Biochemist: The target is glutathione gamma-glutamylcysteinyltransferase from Hyphomicrobiales, possibly just one domain of it: MLRGTAFRPWFGVLVNGLTLDELADVVRTRFERPVHVVRDLSLPAFREAMKRSNDPGRRMIVNFHRGPLFGRGAGHFSPILGYLPNEDFVFVGDVNDHDRPFLVGSKRLWRTVTTIDGASGKGRGLLIVETTPRRDNPG

The starting nanobody, numbered sequentially along the chain, is: QVQLQESGGGLVQPGGSLRLSCAASGFTFSLYTMRWYRQAPGEEREFVAFILPGDGIINYADSVKGRFTISRDNGKNTLYLQMNSLKPEDTAVYFCVAESGYGRTSWGQGTQVTVSS

Predicted complex (target, then binder):
Amino acid sequence: MLRGTAFRPWFGVLVNGLTLDELADVVRTRFERPVHVVRDLSLPAFREAMKRSNDPGRRMIVNFHRGPLFGRGAGHFSPILGYLPNEDFVFVGDVNDHDRPFLVGSKRLWRTVTTIDGASGKGRGLLIVETTPRRDNPG
Amino acid sequence: QVQLQESGGGLVQPGGSLRLSCAASGFTFSLYTMRWYRQAPGEEREFVAFILPGDGIINYADSVKGRFTISRDNGKNTLYLQMNSLKPEDTAVYFCVAESGYGRTSWGQGTQVTVSS
């Protein structure tokens, strides 16, 4: 099976055909959490965002073009599961029941994120979802 | 209600510096993405820089990178833009912009920066 039709993120939302802004609104409404839409990051800023994806009070969804990574496909949404700073690899989840999570160099992923989404006329990018408070409040 | 008040604009010679401030009130400043935009006469608004909440990811337009520095002081509810090595093409009205995590965007009134010999 080379294709799936459903997105199964930790949000439980079907996201095929959405723009970055539309998905942000879906996440805000469904989970009642703040969502920051982030576009046009420089490579250093993108790497900083990937480091921040390891923070416990934060979740990220990446909007990227699959073509440069896999030789085919189009725009896609995936959760960022984490970042390996020593190796500079991003751990990308899968939005498809038939595909698996993968590791990719931050620069390779960044190139796919800085592409234009034809549906919106705007760049692809990240959604940064503020979730639970960090554990640094022991009191 | 969100209130944003820019200050620090003025007339400066090429190569000079200015520091813009944006005093914010009516919202939890530390939770908002803060941005600077600018608009020259007859032009569309142009992105300058942003800083995300927290220890915030920062990004700049290519035209200002290396010359401008965005920062925020969450204790004073103030956003800053340090502008160095100013050029005539930096002449514009500069706007402070606050963006909530819920899709709401608020704009200040703007402050004029004029770079002229």

Structural biologist: All the structures and binding effects here are computed rather than measured, so they could be mistaken.

Biochemist: Would S30N+L31D+T105D hurt the binder's grip on the target?

Structural biologist: Yes, predicted binding is far weaker, with no reliable pose. In the starting binder, S30 in CDR1 and T105 in CDR3 make no lasting contact, and L31 only grazes the target's H36. Those sparse contacts don't explain the loss, and no single replacement can be blamed.

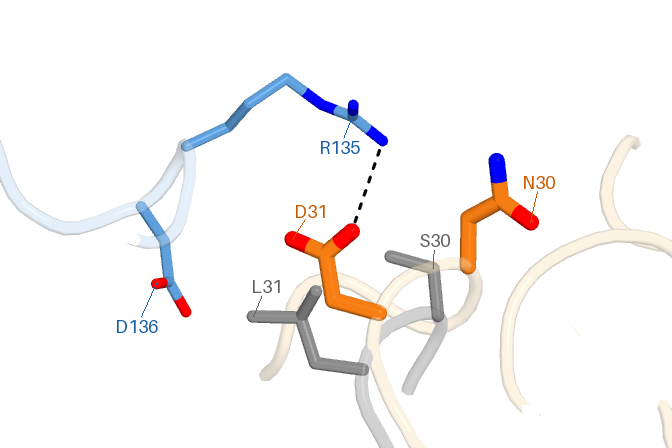
L31D and S30N near the target's R135 and D136, with old side chains gray, new ones orange and target residues blue. Here and below, any dashes link polar atoms that lie close in one sampled model; some don't hold up in repeat predictions, and the text doesn't count them.

Biochemist: Does R35F+P53T+G101I give the target a stronger partner than the incumbent?

Structural biologist: No, a much weaker one is predicted, without a settled pose. The incumbent's R35 in CDR1 brushes the target's V37, and P53 in CDR2 rests against H36. The backbone of G101 in CDR3 hydrogen-bonds to the target's R28 and V35 backbone. A branched isoleucine might disturb that arrangement, but the effects can't be separated.

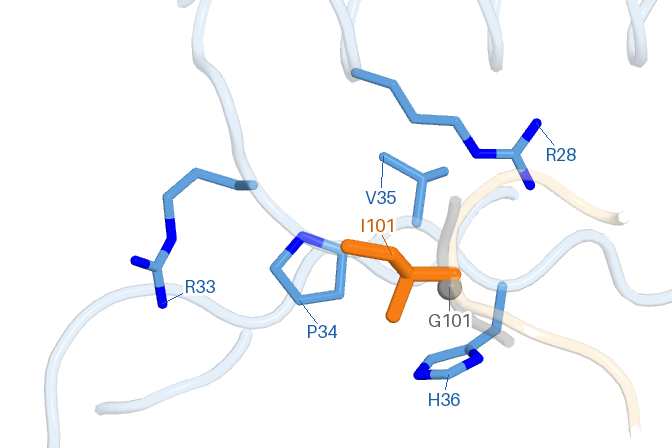
G101I, overlaid on the earlier pose, with the target's R28, R33, P34, V35 and H36.

Biochemist: Would Y102R be preferred over the incumbent?

Structural biologist: No, the incumbent is predicted to bind far better. Its Y102 in CDR3 lies against the target's R33 and P34, while the variant finds no dependable pose. Arginine probably misses the ring's broad packing surface and brings positive charge beside R33.

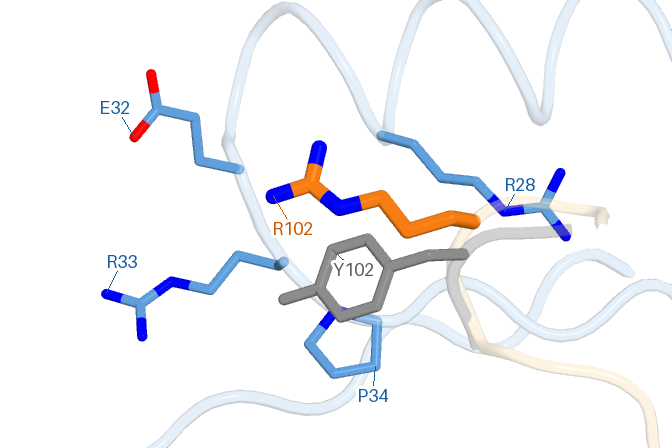
Y102R with the target's R28, E32, R33 and P34.

Biochemist: Would L31D alone weaken the grip?

Structural biologist: No, it improves predicted binding, and this variant becomes the incumbent. Where leucine skimmed the target's H36, aspartate forms a salt bridge with R134. The binder's D55 also gains one with the target's R58. Charge pairing seems to suit this part of CDR1, and the first round's loss evidently isn't due to L31D by itself.

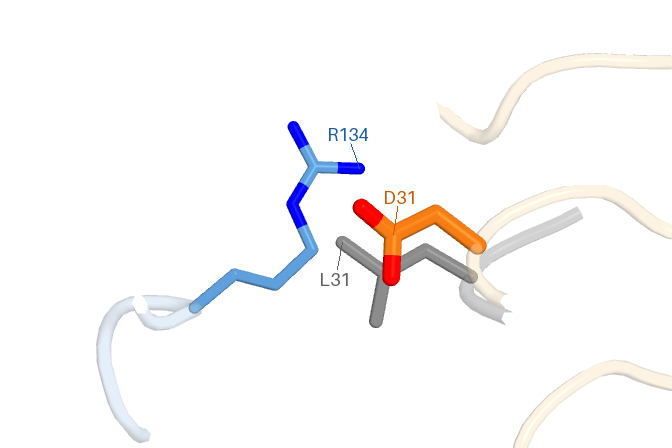
L31D with the target's R134.

Biochemist: Does S100Y make a stronger partner?

Structural biologist: No, a far weaker one is expected, with no trustworthy pose. The binder's S100 in CDR3 hardly reaches the target's R28, so lost contacts explain little. A large ring might reshape the loop that presents G101 and Y102.

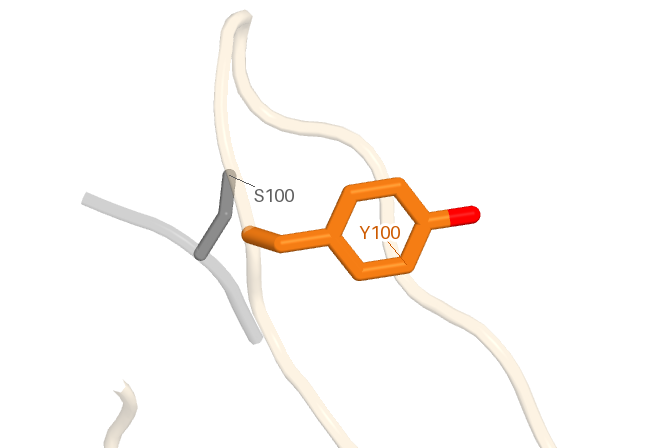
S100Y, overlaid on the earlier pose, with no target residue close enough to draw.

Biochemist: Would N59Y+G101L+Y102I be preferred for engaging the target?

Structural biologist: No, the predictions strongly favor the incumbent and can't place the variant reliably. The binder's N59 in CDR2 hydrogen-bonds to the backbone of the target's D40 and S42 and leans on L41. This round also alters the hydrogen-bonding glycine and the packing ring in CDR3, so several anchors change together.

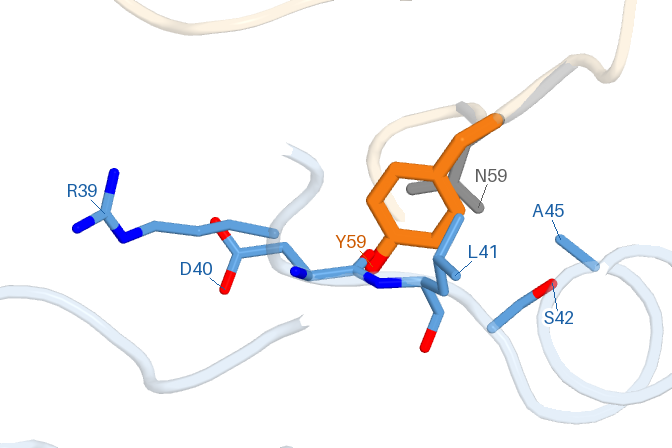
N59Y, overlaid on the earlier pose, with the target's R39, D40, L41, S42 and A45.

Biochemist: Would N59Y by itself hurt the grip?

Structural biologist: Yes, predicted binding falls sharply, again without a convincing pose. Asparagine's compact amide can both donate and accept hydrogen bonds, which suits the backbone of the target's D40 and S42. Tyrosine is probably too long to reproduce that geometry.

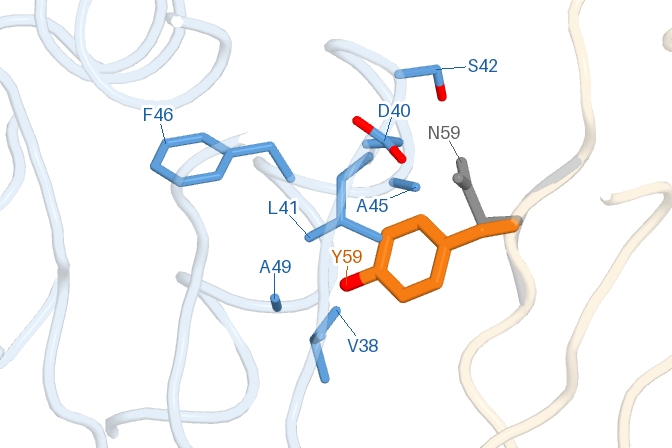
N59Y, overlaid on the earlier pose, with the target's V38, D40, L41, S42, A45, F46 and A49.

Biochemist: Does G101R give the target a stronger partner?

Structural biologist: No, a much weaker one is predicted, with its placement uncertain. The binder's G101 reaches the target's R28 and V35 through its backbone. I infer that this close approach needs glycine's small size or flexibility, which also fits the losses in the variants carrying isoleucine or leucine there.

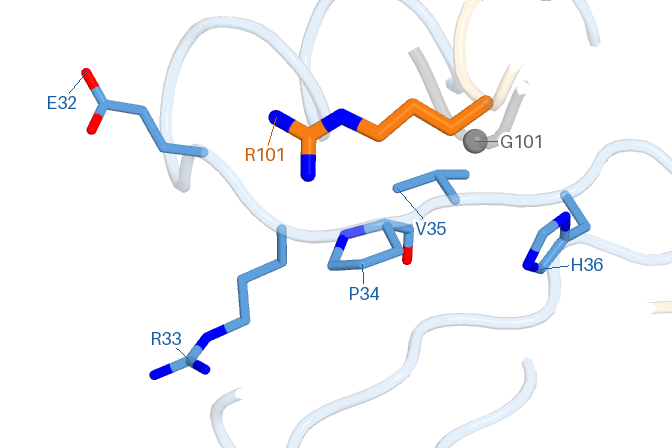
G101R with the target's E32, R33, P34, V35 and H36.

Biochemist: Would D31H be preferred over the incumbent?

Structural biologist: No, they are predicted to bind about equally, so D31 stays. Histidine trades the salt bridge for packing against the target's R134 and D136, and the binder's N59 picks up contact with A45. The new packing may make up for the lost charge pair.

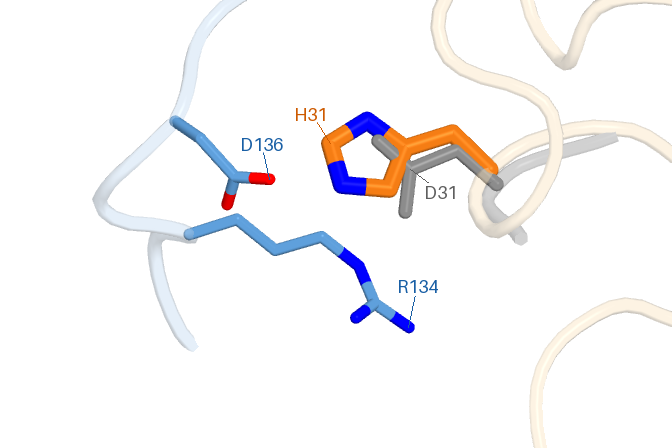
D31H with the target's R134 and D136.

Biochemist: Would Y102W hurt the grip?

Structural biologist: No, it strengthens predicted binding and joins L31D in the incumbent. Tryptophan keeps tyrosine's contacts with the target's R33 and P34 and extends to R28 and E32. Its larger ring probably covers more of the proline and the hydrocarbon stretches of those charged side chains.

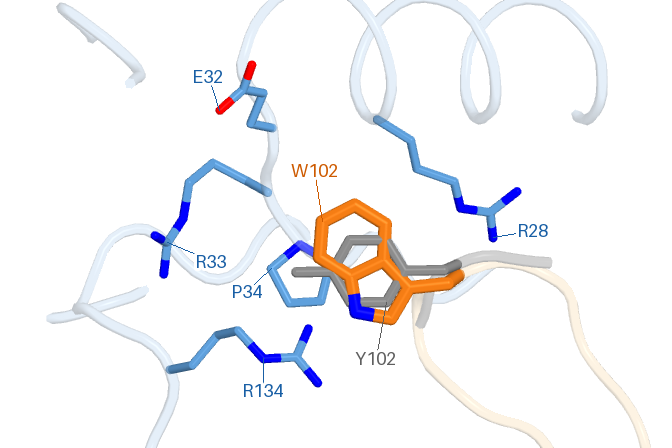
Y102W with the target's R28, E32, R33, P34 and R134.

Biochemist: Does P53V+G54I+W102R make a stronger partner?

Structural biologist: No, a weaker one in the predictions. In CDR2, V53 keeps proline's contact with the target's H36, I54 reaches R52, R58 and I128 where glycine had no steady partner, and I57 adds E48. But R102 only grazes R28, giving up tryptophan's broad packing. The binder's F50 also loses V38, and its D55 loses packing and a salt bridge with R52. The losses seem to outweigh the gains, though no replacement is isolated.

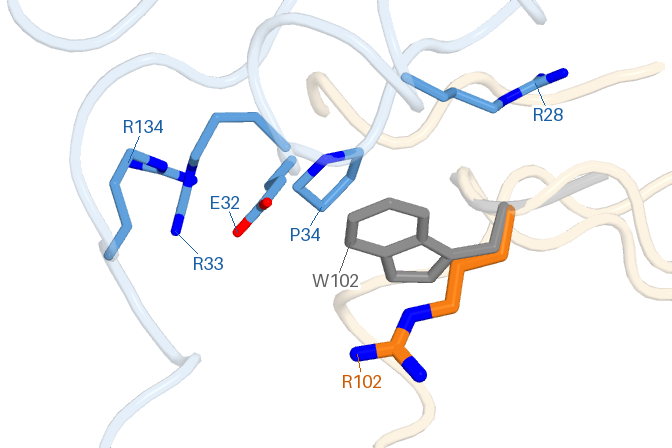
W102R with the target's R28, E32, R33, P34 and R134.

Biochemist: Would W102E be preferred for engaging the target?

Structural biologist: No, the incumbent is expected to bind far better, and the variant has no stable placement. Glutamate might seem suited to the target's R28 and R33, but it removes the ring lying against them. With both charges faring badly, aromatic packing looks like what this patch rewards.

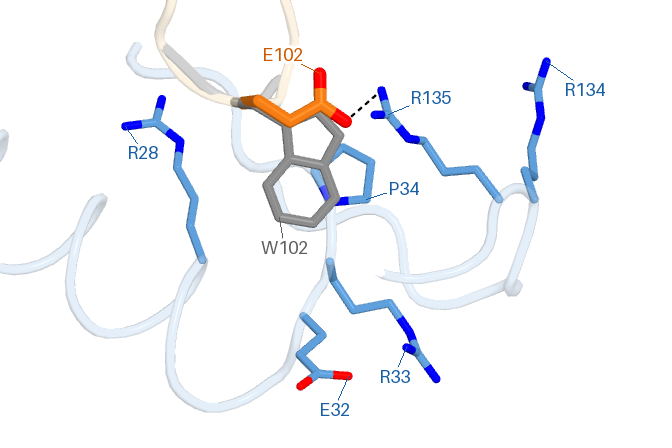
W102E with the target's R28, E32, R33, P34, R134 and R135.

Biochemist: Would T28R+F50L+S100W weaken the grip?

Structural biologist: Yes, severely, according to the prediction, which yields no credible pose. The incumbent's T28 in CDR1 skims the target's R135 and D136, F50 in CDR2 sits against V38 and L41, and S100 has no consistent contact. Leucine may cover that hydrophobic patch less well, and tryptophan repeats the bulk of S100Y, but the cause is unresolved.

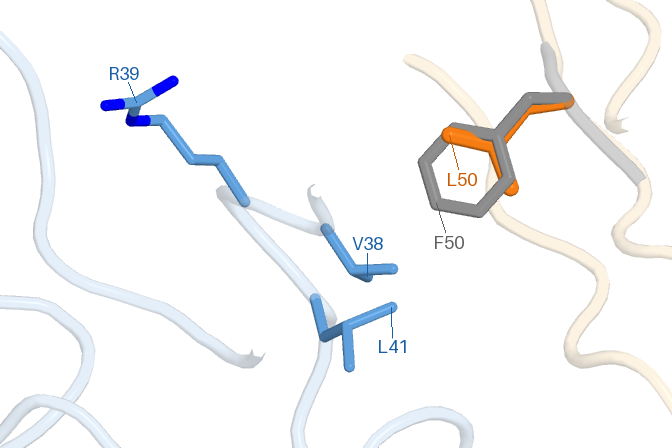
F50L, overlaid on the earlier pose, with the target's V38, R39 and L41.

Biochemist: Does T28L+D31P+N59T give the target a stronger partner?

Structural biologist: No, a far weaker one is predicted. L28 loses threonine's faint contacts. P31 merely brushes the target's H36 and R134, though D31's contacts are also marginal in this incumbent. T59 lies against D40 and L41 without asparagine's hydrogen bonds, and the binder's D55 loses its salt bridges to R52 and R58. Those missing polar links may contribute, but I can't assign the loss to one replacement.

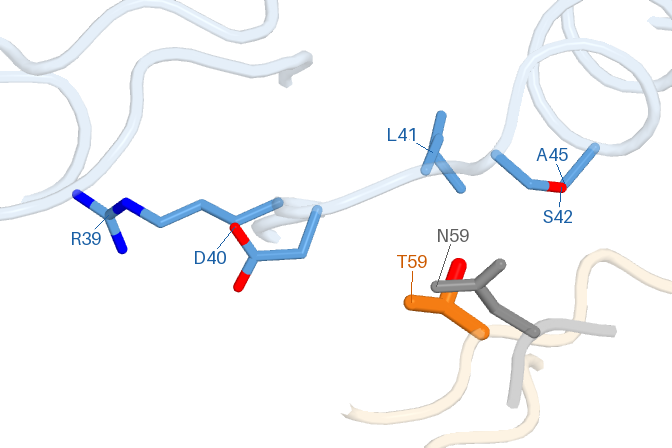
N59T with the target's R39, D40, L41, S42 and A45.

Biochemist: Would L52I+G54W+G56D be preferred over the incumbent?

Structural biologist: Yes, it is predicted to bind far better, and the whole set is carried forward. Neither CDR2 glycine had a steady contact. Now W54 lies against the target's H36, R58, I128 and E130, while D56 packs against R52 and forms a salt bridge with R58, despite the target's nearby D55. In exchange, the binder's own D55 loses its bridges to those arginines, and I52 only brushes V38, R58 and I128, where leucine packed against V38. Filling unused surface plausibly drives the gain, but the credit is shared.

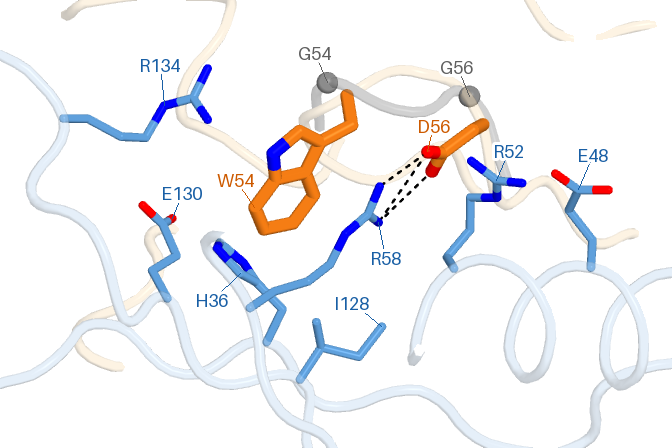
G54W and G56D with the target's H36, E48, R52, R58, I128, E130 and R134.

Biochemist: Would D56E hurt the grip?

Structural biologist: Yes, it weakens predicted binding, so D56 stays. Glutamate keeps the contact with the target's R52 and the bridge to R58, remains near the target's D55, and now touches E48. Approaching another acid, or pinning down a more flexible side chain, may be the cost.

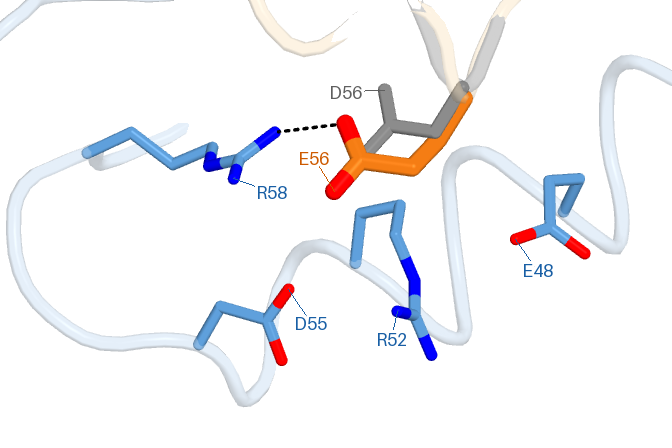
D56E with the target's E48, R52, D55 and R58.

Biochemist: Does F50Y make a stronger partner?

Structural biologist: No, a roughly equivalent one is expected, so F50 stays. Tyrosine retains the target's V38 and hydrogen-bonds to the R39 backbone, but loses L41, while the binder's T33 loses its hydrogen bond to H36. The changes appear to cancel.

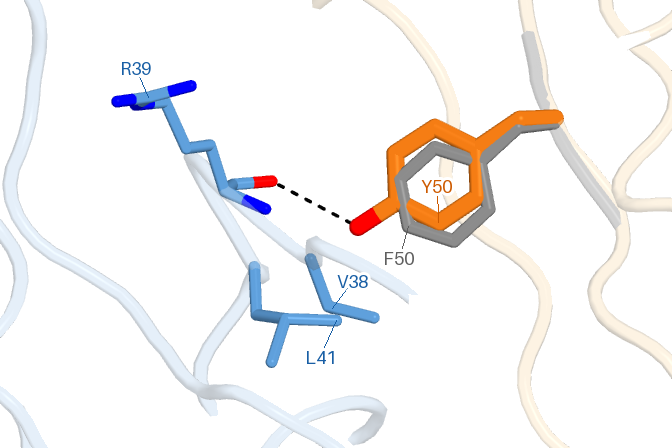
F50Y with the target's V38, R39 and L41.

Biochemist: Which design is best overall?

Structural biologist: The one carrying L31D+L52I+G54W+G56D+Y102W, predicted to bind far better than the start, with a confidently modelled interface: QVQLQESGGGLVQPGGSLRLSCAASGFTFSDYTMRWYRQAPGEEREFVAFIIPWDDIINYADSVKGRFTISRDNGKNTLYLQMNSLKPEDTAVYFCVAESGWGRTSWGQGTQVTVSS

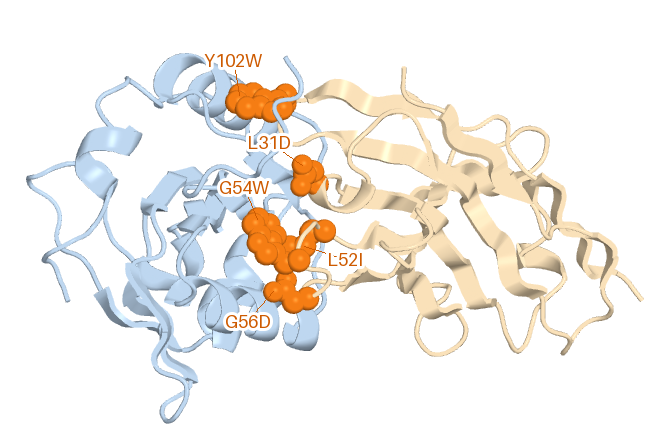
The final complex, with the target pale blue, the binder pale orange and side chains that differ from the start as orange spheres.

Biochemist: What does this target want from a binder?

Structural biologist: The predictions favor large aromatic rings at binder position 102, over the target's R28, E32, R33 and P34, and, as part of the combined CDR2 change, at 54, over H36, R58, I128 and E130. Position 50 takes phenylalanine or tyrosine against V38. Aspartate suits 56, beside R58, and aspartate or histidine suits 31, beside R134.

They also favor keeping the binder's G101 and N59 for hydrogen bonds to the target's backbone. In the final model, the binder's T33 and P53 meet H36, R35 hydrogen-bonds to the V37 backbone, and I57 rests on A49 and R52. They argue against bulk at 100 or 101, charge at 102, tyrosine at 59 and the longer acid at 56.